Scientist: The target is a PE family protein from Streptomyces: MDATRADQQPLQGQLRPSGTDGIDQIQADIAAALRSTIVLPRYDEVLRLIDTLKGHLGPLVEQAKEHVQDHRPGEVAWYREHAQIDNAQIQLRSGPGDGLVSAARRLQSLARSVQQMLRQIHHEQGA

The starting nanobody, numbered sequentially, is: QVQLQESGGGLVQAGGSLRLSCTTSGFTTSIFRMSWFRQAPGEEREFVGAINVLFGSTDYADSVKGRFTISRDNAKNTFYLQMNSLKTEDTAVYYCAKGKFLMISRSEEKYDYWGQGTQVTVSS

This is the structural model for those sequences.
């Protein structure tokens, strides 16, 4: 299962994403994990994507931890952001389970966590 | 291991332009900050500008704002400092530096890896 078999449009004007962790590559990996397909995913590709998404999520969690220190305890934002970090850390520790269905669910959950963490970090950077 | 190499320095007349390059290697993520600093003879190193590499936001010292621009090569791990409307007071050794976290900082202590520097000389 790769981006060339996705039911979404290829990115215009892009031949190959640069680097393994650029914003374009992270978004492509999220899209690959969340895409709806006619063809069932291969187990080995699901496991590879899980590892890839964990590779993105780890560094993003570390960035978020540094930023959340700027909020005072008791603010709504403080609790929301800590909850998001806690959920992401749980997913980093979790394995793929027992087979394709559990692995596919894990993959989608990881992809949504990466997506959510990107949104949190982007909002907090004021970009 | 992380390595930084500046290039593109040289002699240029006031009012002219110059583009510096900073090539990075040995890093496996694009989740970091990158900065340019400069040091004139007898002076402390000063902040020039920085970029949040993941999202592309930038910050510049007041003395260069509007004249200098940081950019990144989409296909390579190379960062540029485009310097326009150069002045003699821009004469310095220019350094690129790389920090672990995305939040932009003007402080040297927030950067873990430094290049060797490239000389820029602006003549009148």
């Amino acid at each position: 299962m790769d981006a060339t078999r996705a039911d979404q449009q290829p990115l215009q004007g892009q031949l190959r994403p640069s680097g393994t962790d650029g914003i374009d590559q992270i978004q492509a990996d999220i899209a690959a994990a969340l895409r709806s397909t006619i063809v069932l995913p291969r187990y080995d590709e699901v496991l590879r994507l899980i590892d890839t998404l964990k590779g993105h999520l780890g560094p993003l969690v570390e960035q978020a931890k540094e930023h959340v220190q700027d909020h005072r305890p008791g603010e709504v934002a403080w609790y929301r952001e800590h909850a998001q970090i806690d959920n992401a850390q749980i997913q980093l520790r979790s394995g793929p389970g027992d087979g394709l269905v559990s692995a596919a669910r894990r993959l989608q959950s990881l992809a949504r966590s990466v997506q959510q963490m990107l949104r949190q970090i982007h909002h907090e950077q004021g970009a | 291991q992380v390595q930084l190499q500046e290039s593109g320095g040289g002699l240029v007349q006031a009012g002219g332009s110059l583009r510096l390059s900073c090539t990075t290697s040995g890093f496996t993520t694009s989740i970091f900050r990158m900065s340019w600093f400069r040091q004139a003879p007898g002076e402390e190193r000063e902040f020039v500008g920085a970029i949040n590499v993941l999202f592309g936001s930038t910050d510049y010292a007041d003395s260069v704002k509007g004249r200098f621009t940081i950019s990144r090569d989409n296909a390579k791990n190379t960062f540029y400092l485009q310097m326009n409307s150069l002045k003699t007071e821009d004469t310095a050794v220019y350094y690129c530096a790389k920090g672990k976290f995305l939040m932009i900082s003007r402080s040297e202590e927030k950067y873990d890896y430094w290049g060797q520097g490239t000389q820029v000389t602006v003549s009148s």

Colleague: The structures and binding effects, however plausible, are computed rather than measured.

Scientist: Binder Thr29 grazes target Asp21, and binder Phe55 rests against target Ile121 and His122. Could T29N/F55T boost binding?

Colleague: No, it is predicted to reduce binding sharply, and no reliable binding mode emerges. Threonine is probably too small to cover the ring's patch of helix, though either substitution could contribute. The starting design remains the current lead.

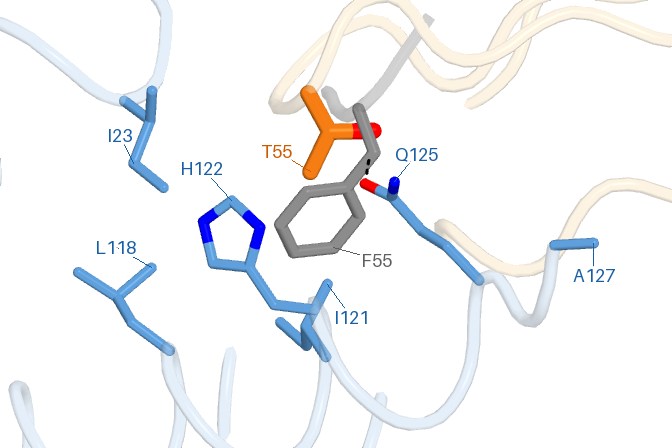
F55T is shown with target Ile121 and His122, the old side chain in gray, the new in orange and target residues in blue. Throughout, dashed lines are the polar contacts of just the one model drawn; the description keeps to bonds found in a majority of the models.

Scientist: Binder Phe101 lies against target Gln63 and Glu66. Any binding benefit from T29S/F101G, which also alters the light contact with target Asp21?

Colleague: None, it's a large predicted liability, with no clear placement on the target. Glycine removes the ring and loosens the CDR3 backbone, plausibly a greater disturbance than the serine.

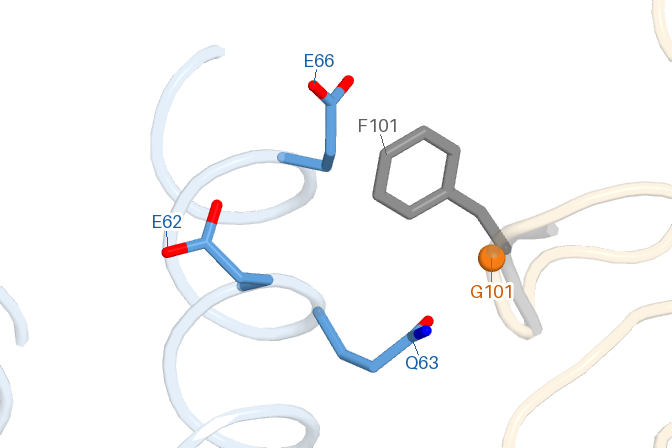
F101G is overlaid on the earlier pose beside target Glu62, Gln63 and Glu66.

Scientist: Binder Thr28 and Asn52 just reach target Asp21 and Gln125, respectively. Does changing them along with Phe55, in T28Y/N52S/F55H, make the association less stable?

Colleague: Yes, the modelled association becomes much less stable, and its geometry is uncertain. Histidine is smaller and more polar than phenylalanine, so it may suit target Ile121 poorly, but its effect isn't isolated.

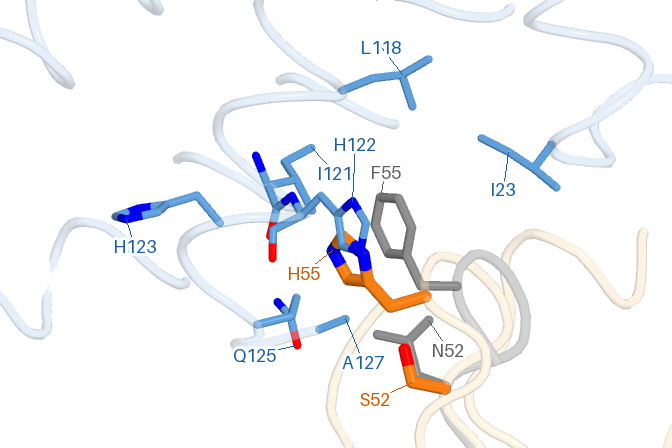
F55H and N52S are overlaid on the earlier pose near target Ile121, His122 and Gln125.

Scientist: T28I/F101R replaces the threonine beside target Asp21 and the ring over target Gln63 and Glu66. Is binding worse or better?

Colleague: Far worse, by prediction, with no dependable contacts to read. Arginine might seem a natural partner for target Glu66, but this spot may need a flat ring against the helix more than an opposite charge.

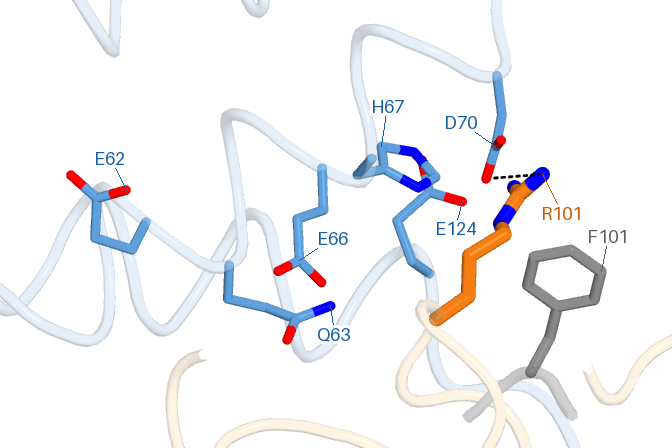
F101R is shown with target Glu62, Gln63, Glu66 and Asp70.

Scientist: T28K/N52Y alters only the glancing contacts with target Asp21 and Gln125. Can you tell me whether it improves affinity?

Colleague: No, predicted affinity drops steeply, and the binder has no convincing position. Such faint original contacts don't explain the loss.

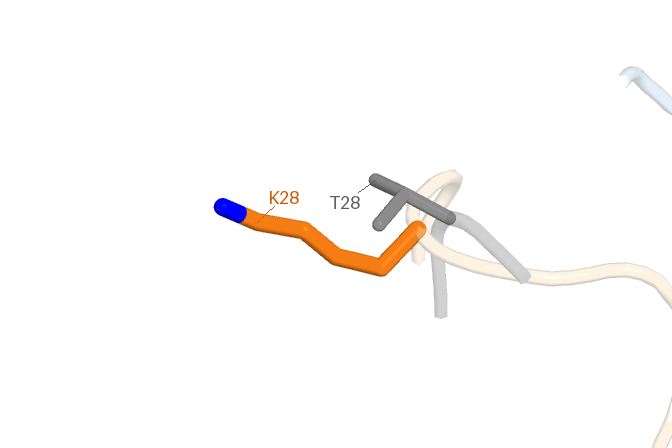
T28K is overlaid on the earlier pose, with no target residue close enough to draw.

Scientist: Binder Lys100 and Leu102 hydrogen-bond to target Gln63 through their backbones, and Leu102 also leans on it. Tell me whether F55Y/K100N/L102D, which also changes the ring at target Ile121, gains or loses affinity.

Colleague: It loses a great deal of predicted affinity, leaving the arrangement unresolved. Aspartate puts a charge where leucine was packed, and tyrosine brings a hydroxyl toward a largely nonpolar patch. Either could be costly to bury.

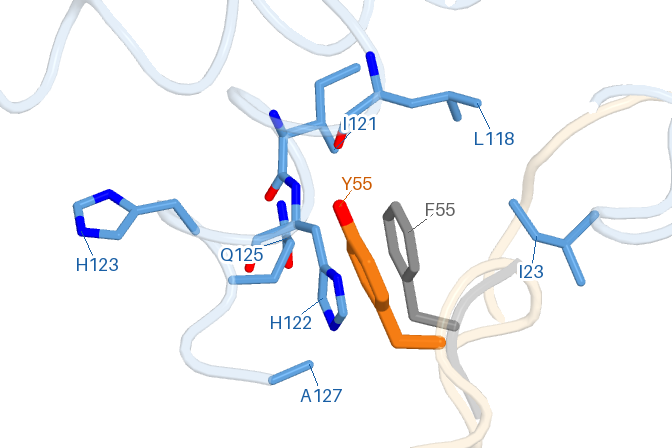
F55Y is overlaid on the earlier pose near target Leu118, Ile121 and His122.

Scientist: Could T29F/F101L boost binding, by changing the residue skimming target Asp21 and the one covering target Gln63 and Glu66?

Colleague: No, it is expected to reduce binding, though less severely than the preceding variants. No trustworthy pose results. Leucine may preserve some of the ring's nonpolar packing without matching its shape.

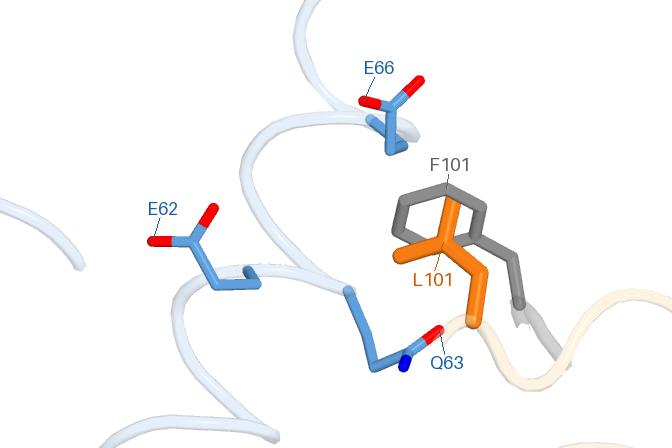
F101L is shown with target Glu62, Gln63 and Glu66.

Scientist: F55W/K100T changes the ring on target Ile121 and His122, and the lysine whose backbone bonds to target Gln63. Any binding benefit?

Colleague: No predicted benefit, no harm. The pose shifts, with binder Trp55 contacting target Ile23, Ile121, His122 and Gln125, while binder Thr100 keeps the backbone bond. The patch apparently accepts another large, mostly nonpolar ring, and a backbone bond needn't depend on lysine. Neither substitution is carried forward.

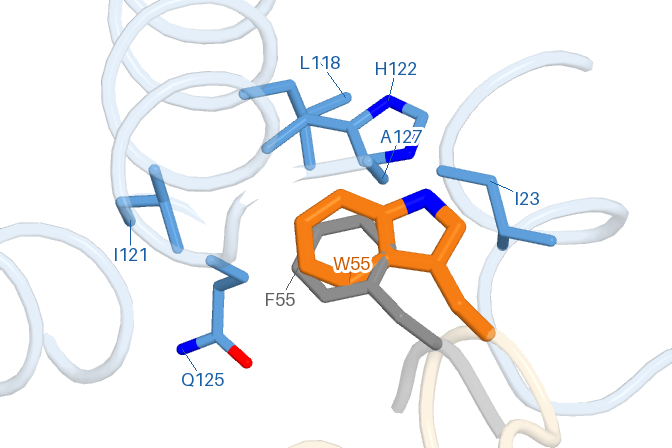
F55W is shown with target Ile23, Ile121, His122 and Gln125.

Scientist: Binder Leu54 sits against target Ile23, while binder Thr28 brushes target Asp21. Does T28S/L54G make the association less stable?

Colleague: Yes, it is predicted to become much less stable, with no well-defined complex. Glycine leaves no side chain to meet target Ile23, so lost hydrophobic contact is a reasonable suspect.

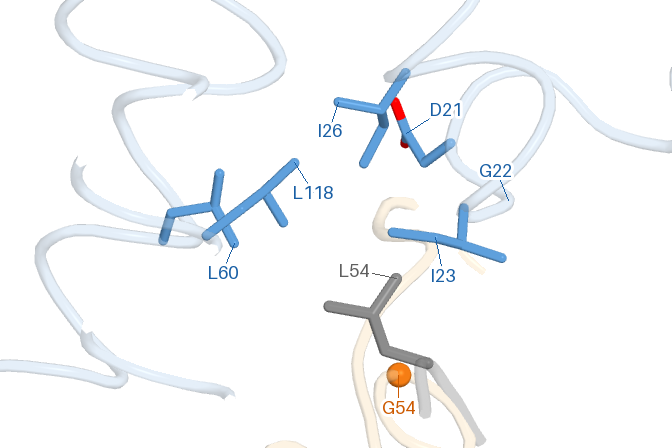
L54G is overlaid on the earlier pose near target Ile23, Ile26 and Leu60.

Scientist: Binder Ser30 hydrogen-bonds to the backbone of target Asp21 and Gly22. Is binding worse or better with S30K/N52R/F101Y, which also changes the residues meeting target Gln125, Gln63 and Glu66?

Colleague: Much worse in the predictions, and the new contacts can't be assigned. Two long, charged side chains may be hard to fit where small polar ones sat. The tyrosine can't be judged separately.

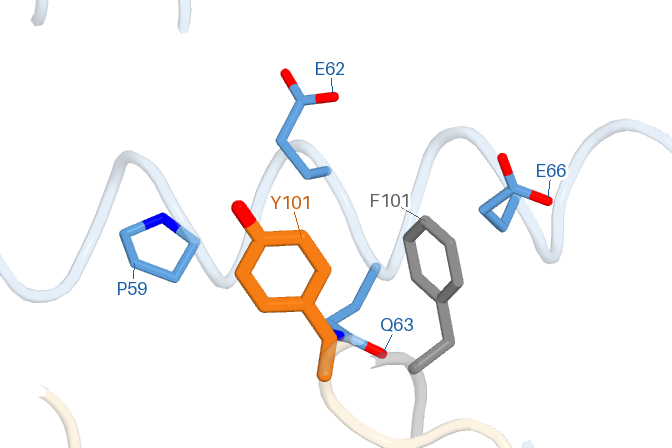
F101Y is overlaid on the earlier pose beside target Pro59, Gln63 and Glu66.

Scientist: L54Y/F101N replaces the leucine on target Ile23 and the ring on target Gln63 and Glu66. I'd like to know whether affinity improves.

Colleague: No, computed affinity drops heavily, without a credible pose. Tyrosine may crowd the leucine's space, while small, polar asparagine probably can't replace the ring's broad contact.

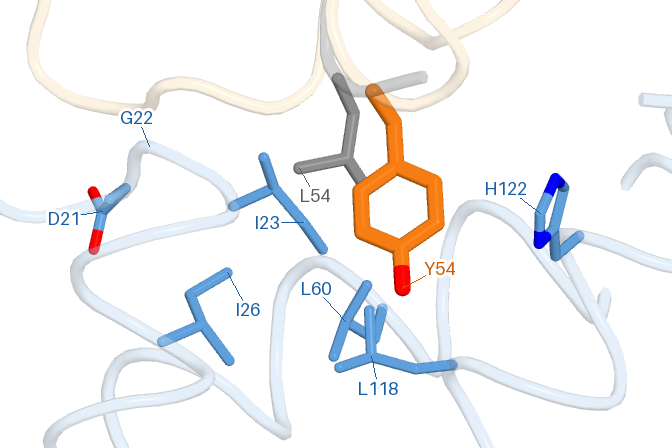
L54Y is overlaid on the earlier pose near target Ile23, Leu118 and His122.

Scientist: Tell me whether S30K/K100S gains or loses affinity. The original residues bond to the target's Asp21–Gly22 loop and Gln63, respectively.

Colleague: It suffers a large predicted loss, and its placement is uncertain. Since binder position 100 accepted threonine alongside F55W, suspicion falls more on Lys30, which may forfeit serine's hydrogen bonds without fitting the loop.

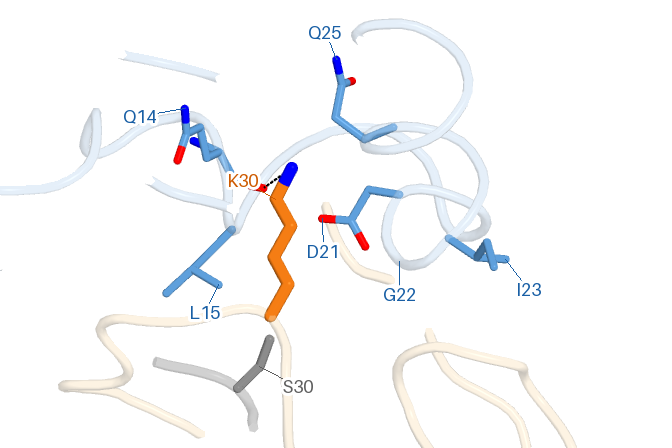
S30K is shown with target Asp21, Gly22 and Ile23.

Scientist: Binder Met103 only skims target His67 and Gln125. Could S30Y/L102V/M103R boost binding, given that it also replaces that loop-binding serine and the leucine on target Gln63?

Colleague: Yes, it is predicted to boost binding, and this variant becomes the current lead. In a shifted pose, binder Tyr30 lies against target Asp21, Gly22 and Ile26 and hydrogen-bonds to target His56. Binder Val102 keeps the packing and backbone bond with target Gln63. Binder Arg103 runs along target His67 and Gln125 and forms a salt bridge with target Asp70. Broader loop coverage and the charge pair could both help, though neither is isolated.

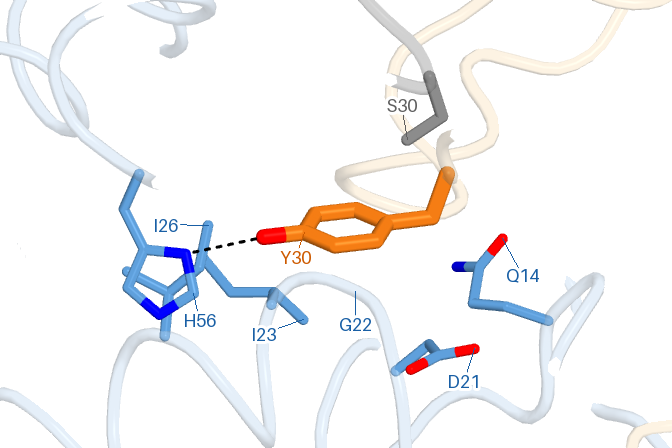
S30Y is shown with target Asp21, Gly22, Ile26 and His56.

Scientist: In this new lead, Gly56 has no steady target contact, Phe101 covers target Gln63 and Glu66, and Val102 holds target Gln63. Any binding benefit from G56L/F101M/V102K?

Colleague: None, it's a major predicted liability, with no reliable geometry. Flexible methionine and charged lysine may fit less snugly around target Gln63, and replacing glycine could strain CDR2.

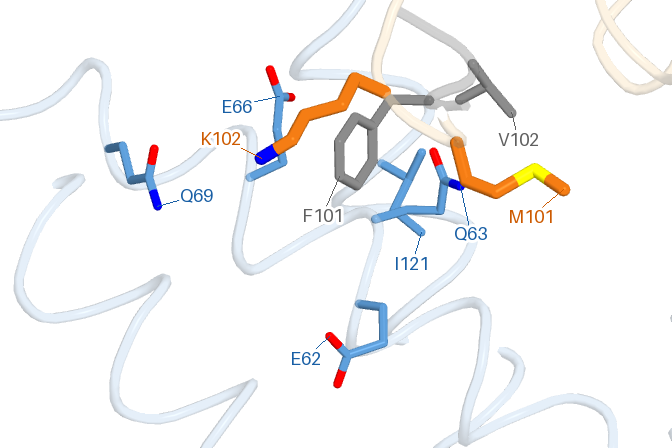
F101M and V102K are overlaid on the earlier pose near target Gln63, Glu66 and Ile121.

Scientist: Binder Phe55 now nestles among target Ile23, Leu118, Ile121, His122 and Gln125. Binder Lys100 still bonds to target Gln63, and binder Phe32 makes no lasting target contact. Does F32L/F55T/K100Q make the association less stable?

Colleague: Yes, the computed association is far less stable than the current lead's, and no clear pose emerges. Both variants containing F55T fare badly, consistent with a need for the large ring, though both carry other substitutions.

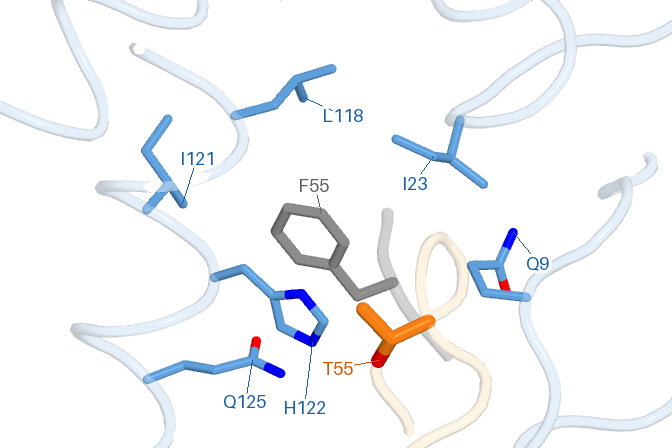
F55T is overlaid on the earlier pose near target Ile23, Leu118, Ile121 and His122.

Scientist: Binder Ile31 touches target Leu60 and Gln63, and binder Val102 has its packing and backbone bond at that glutamine. Is binding worse or better with I31L/V102L?

Colleague: Better, by prediction, making this the current lead. The pose shifts again. Binder Leu31 contacts target Pro59, Leu60 and Gln63 and adds a backbone hydrogen bond to Gln63, while the restored Leu102 keeps valine's interactions. Binder Tyr30 gains contact with target Thr20, and binder Lys100 loses its bond to target Gln63. Leucine branches farther from the backbone than isoleucine or valine, which may let both loops settle better against the helix.

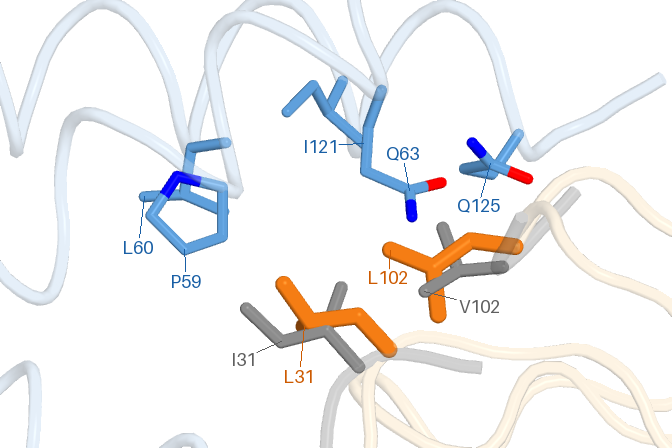
I31L and V102L are shown with target Pro59, Leu60, Gln63 and Ile121.

Scientist: Which design is best overall?

Colleague: This one, which carries S30Y/I31L/M103R relative to the start. Its predicted binding is far better than the starting design's, with moderate confidence in the modelled interface. Its sequence is: QVQLQESGGGLVQAGGSLRLSCTTSGFTTYLFRMSWFRQAPGEEREFVGAINVLFGSTDYADSVKGRFTISRDNAKNTFYLQMNSLKTEDTAVYYCAKGKFLRISRSEEKYDYWGQGTQVTVSS

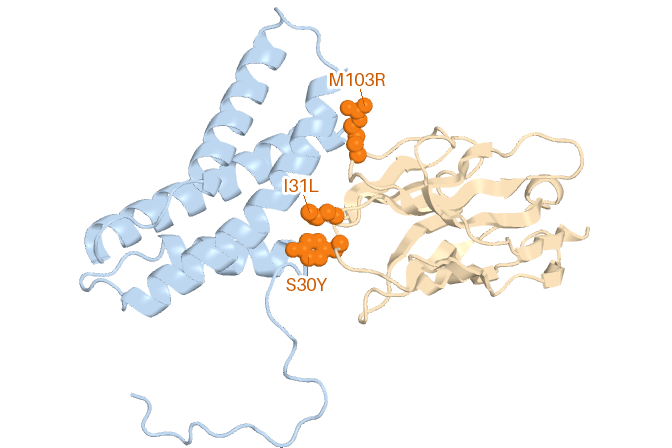
The final complex shows the target in pale blue and the binder in pale orange, with the S30Y/I31L/M103R side chains as orange spheres.

Scientist: What does this target want from a binder?

Colleague: The predictions favor nonpolar packing around target Gln63, from binder Leu31, Phe101 and Leu102, with both leucine backbones hydrogen-bonding to that glutamine. In CDR2, they favor Leu54 against target Ile23 and a large hydrophobic ring at binder position 55, phenylalanine or possibly tryptophan, against target Ile121 and His122.

Around that core, they favor binder Tyr30 across the target's Thr20–Gly22 loop, binder Asn52 hydrogen-bonding to target Gln125, and binder Arg103 pairing with target Asp70 while contacting target His67 and Gln125.

They disfavor variants that replace binder Asn52, Leu54 or Phe101, put smaller or more polar residues at 55, or place lysine at 30 or a charge at 102. Every variant combines substitutions, so these preferences at individual positions remain inferences.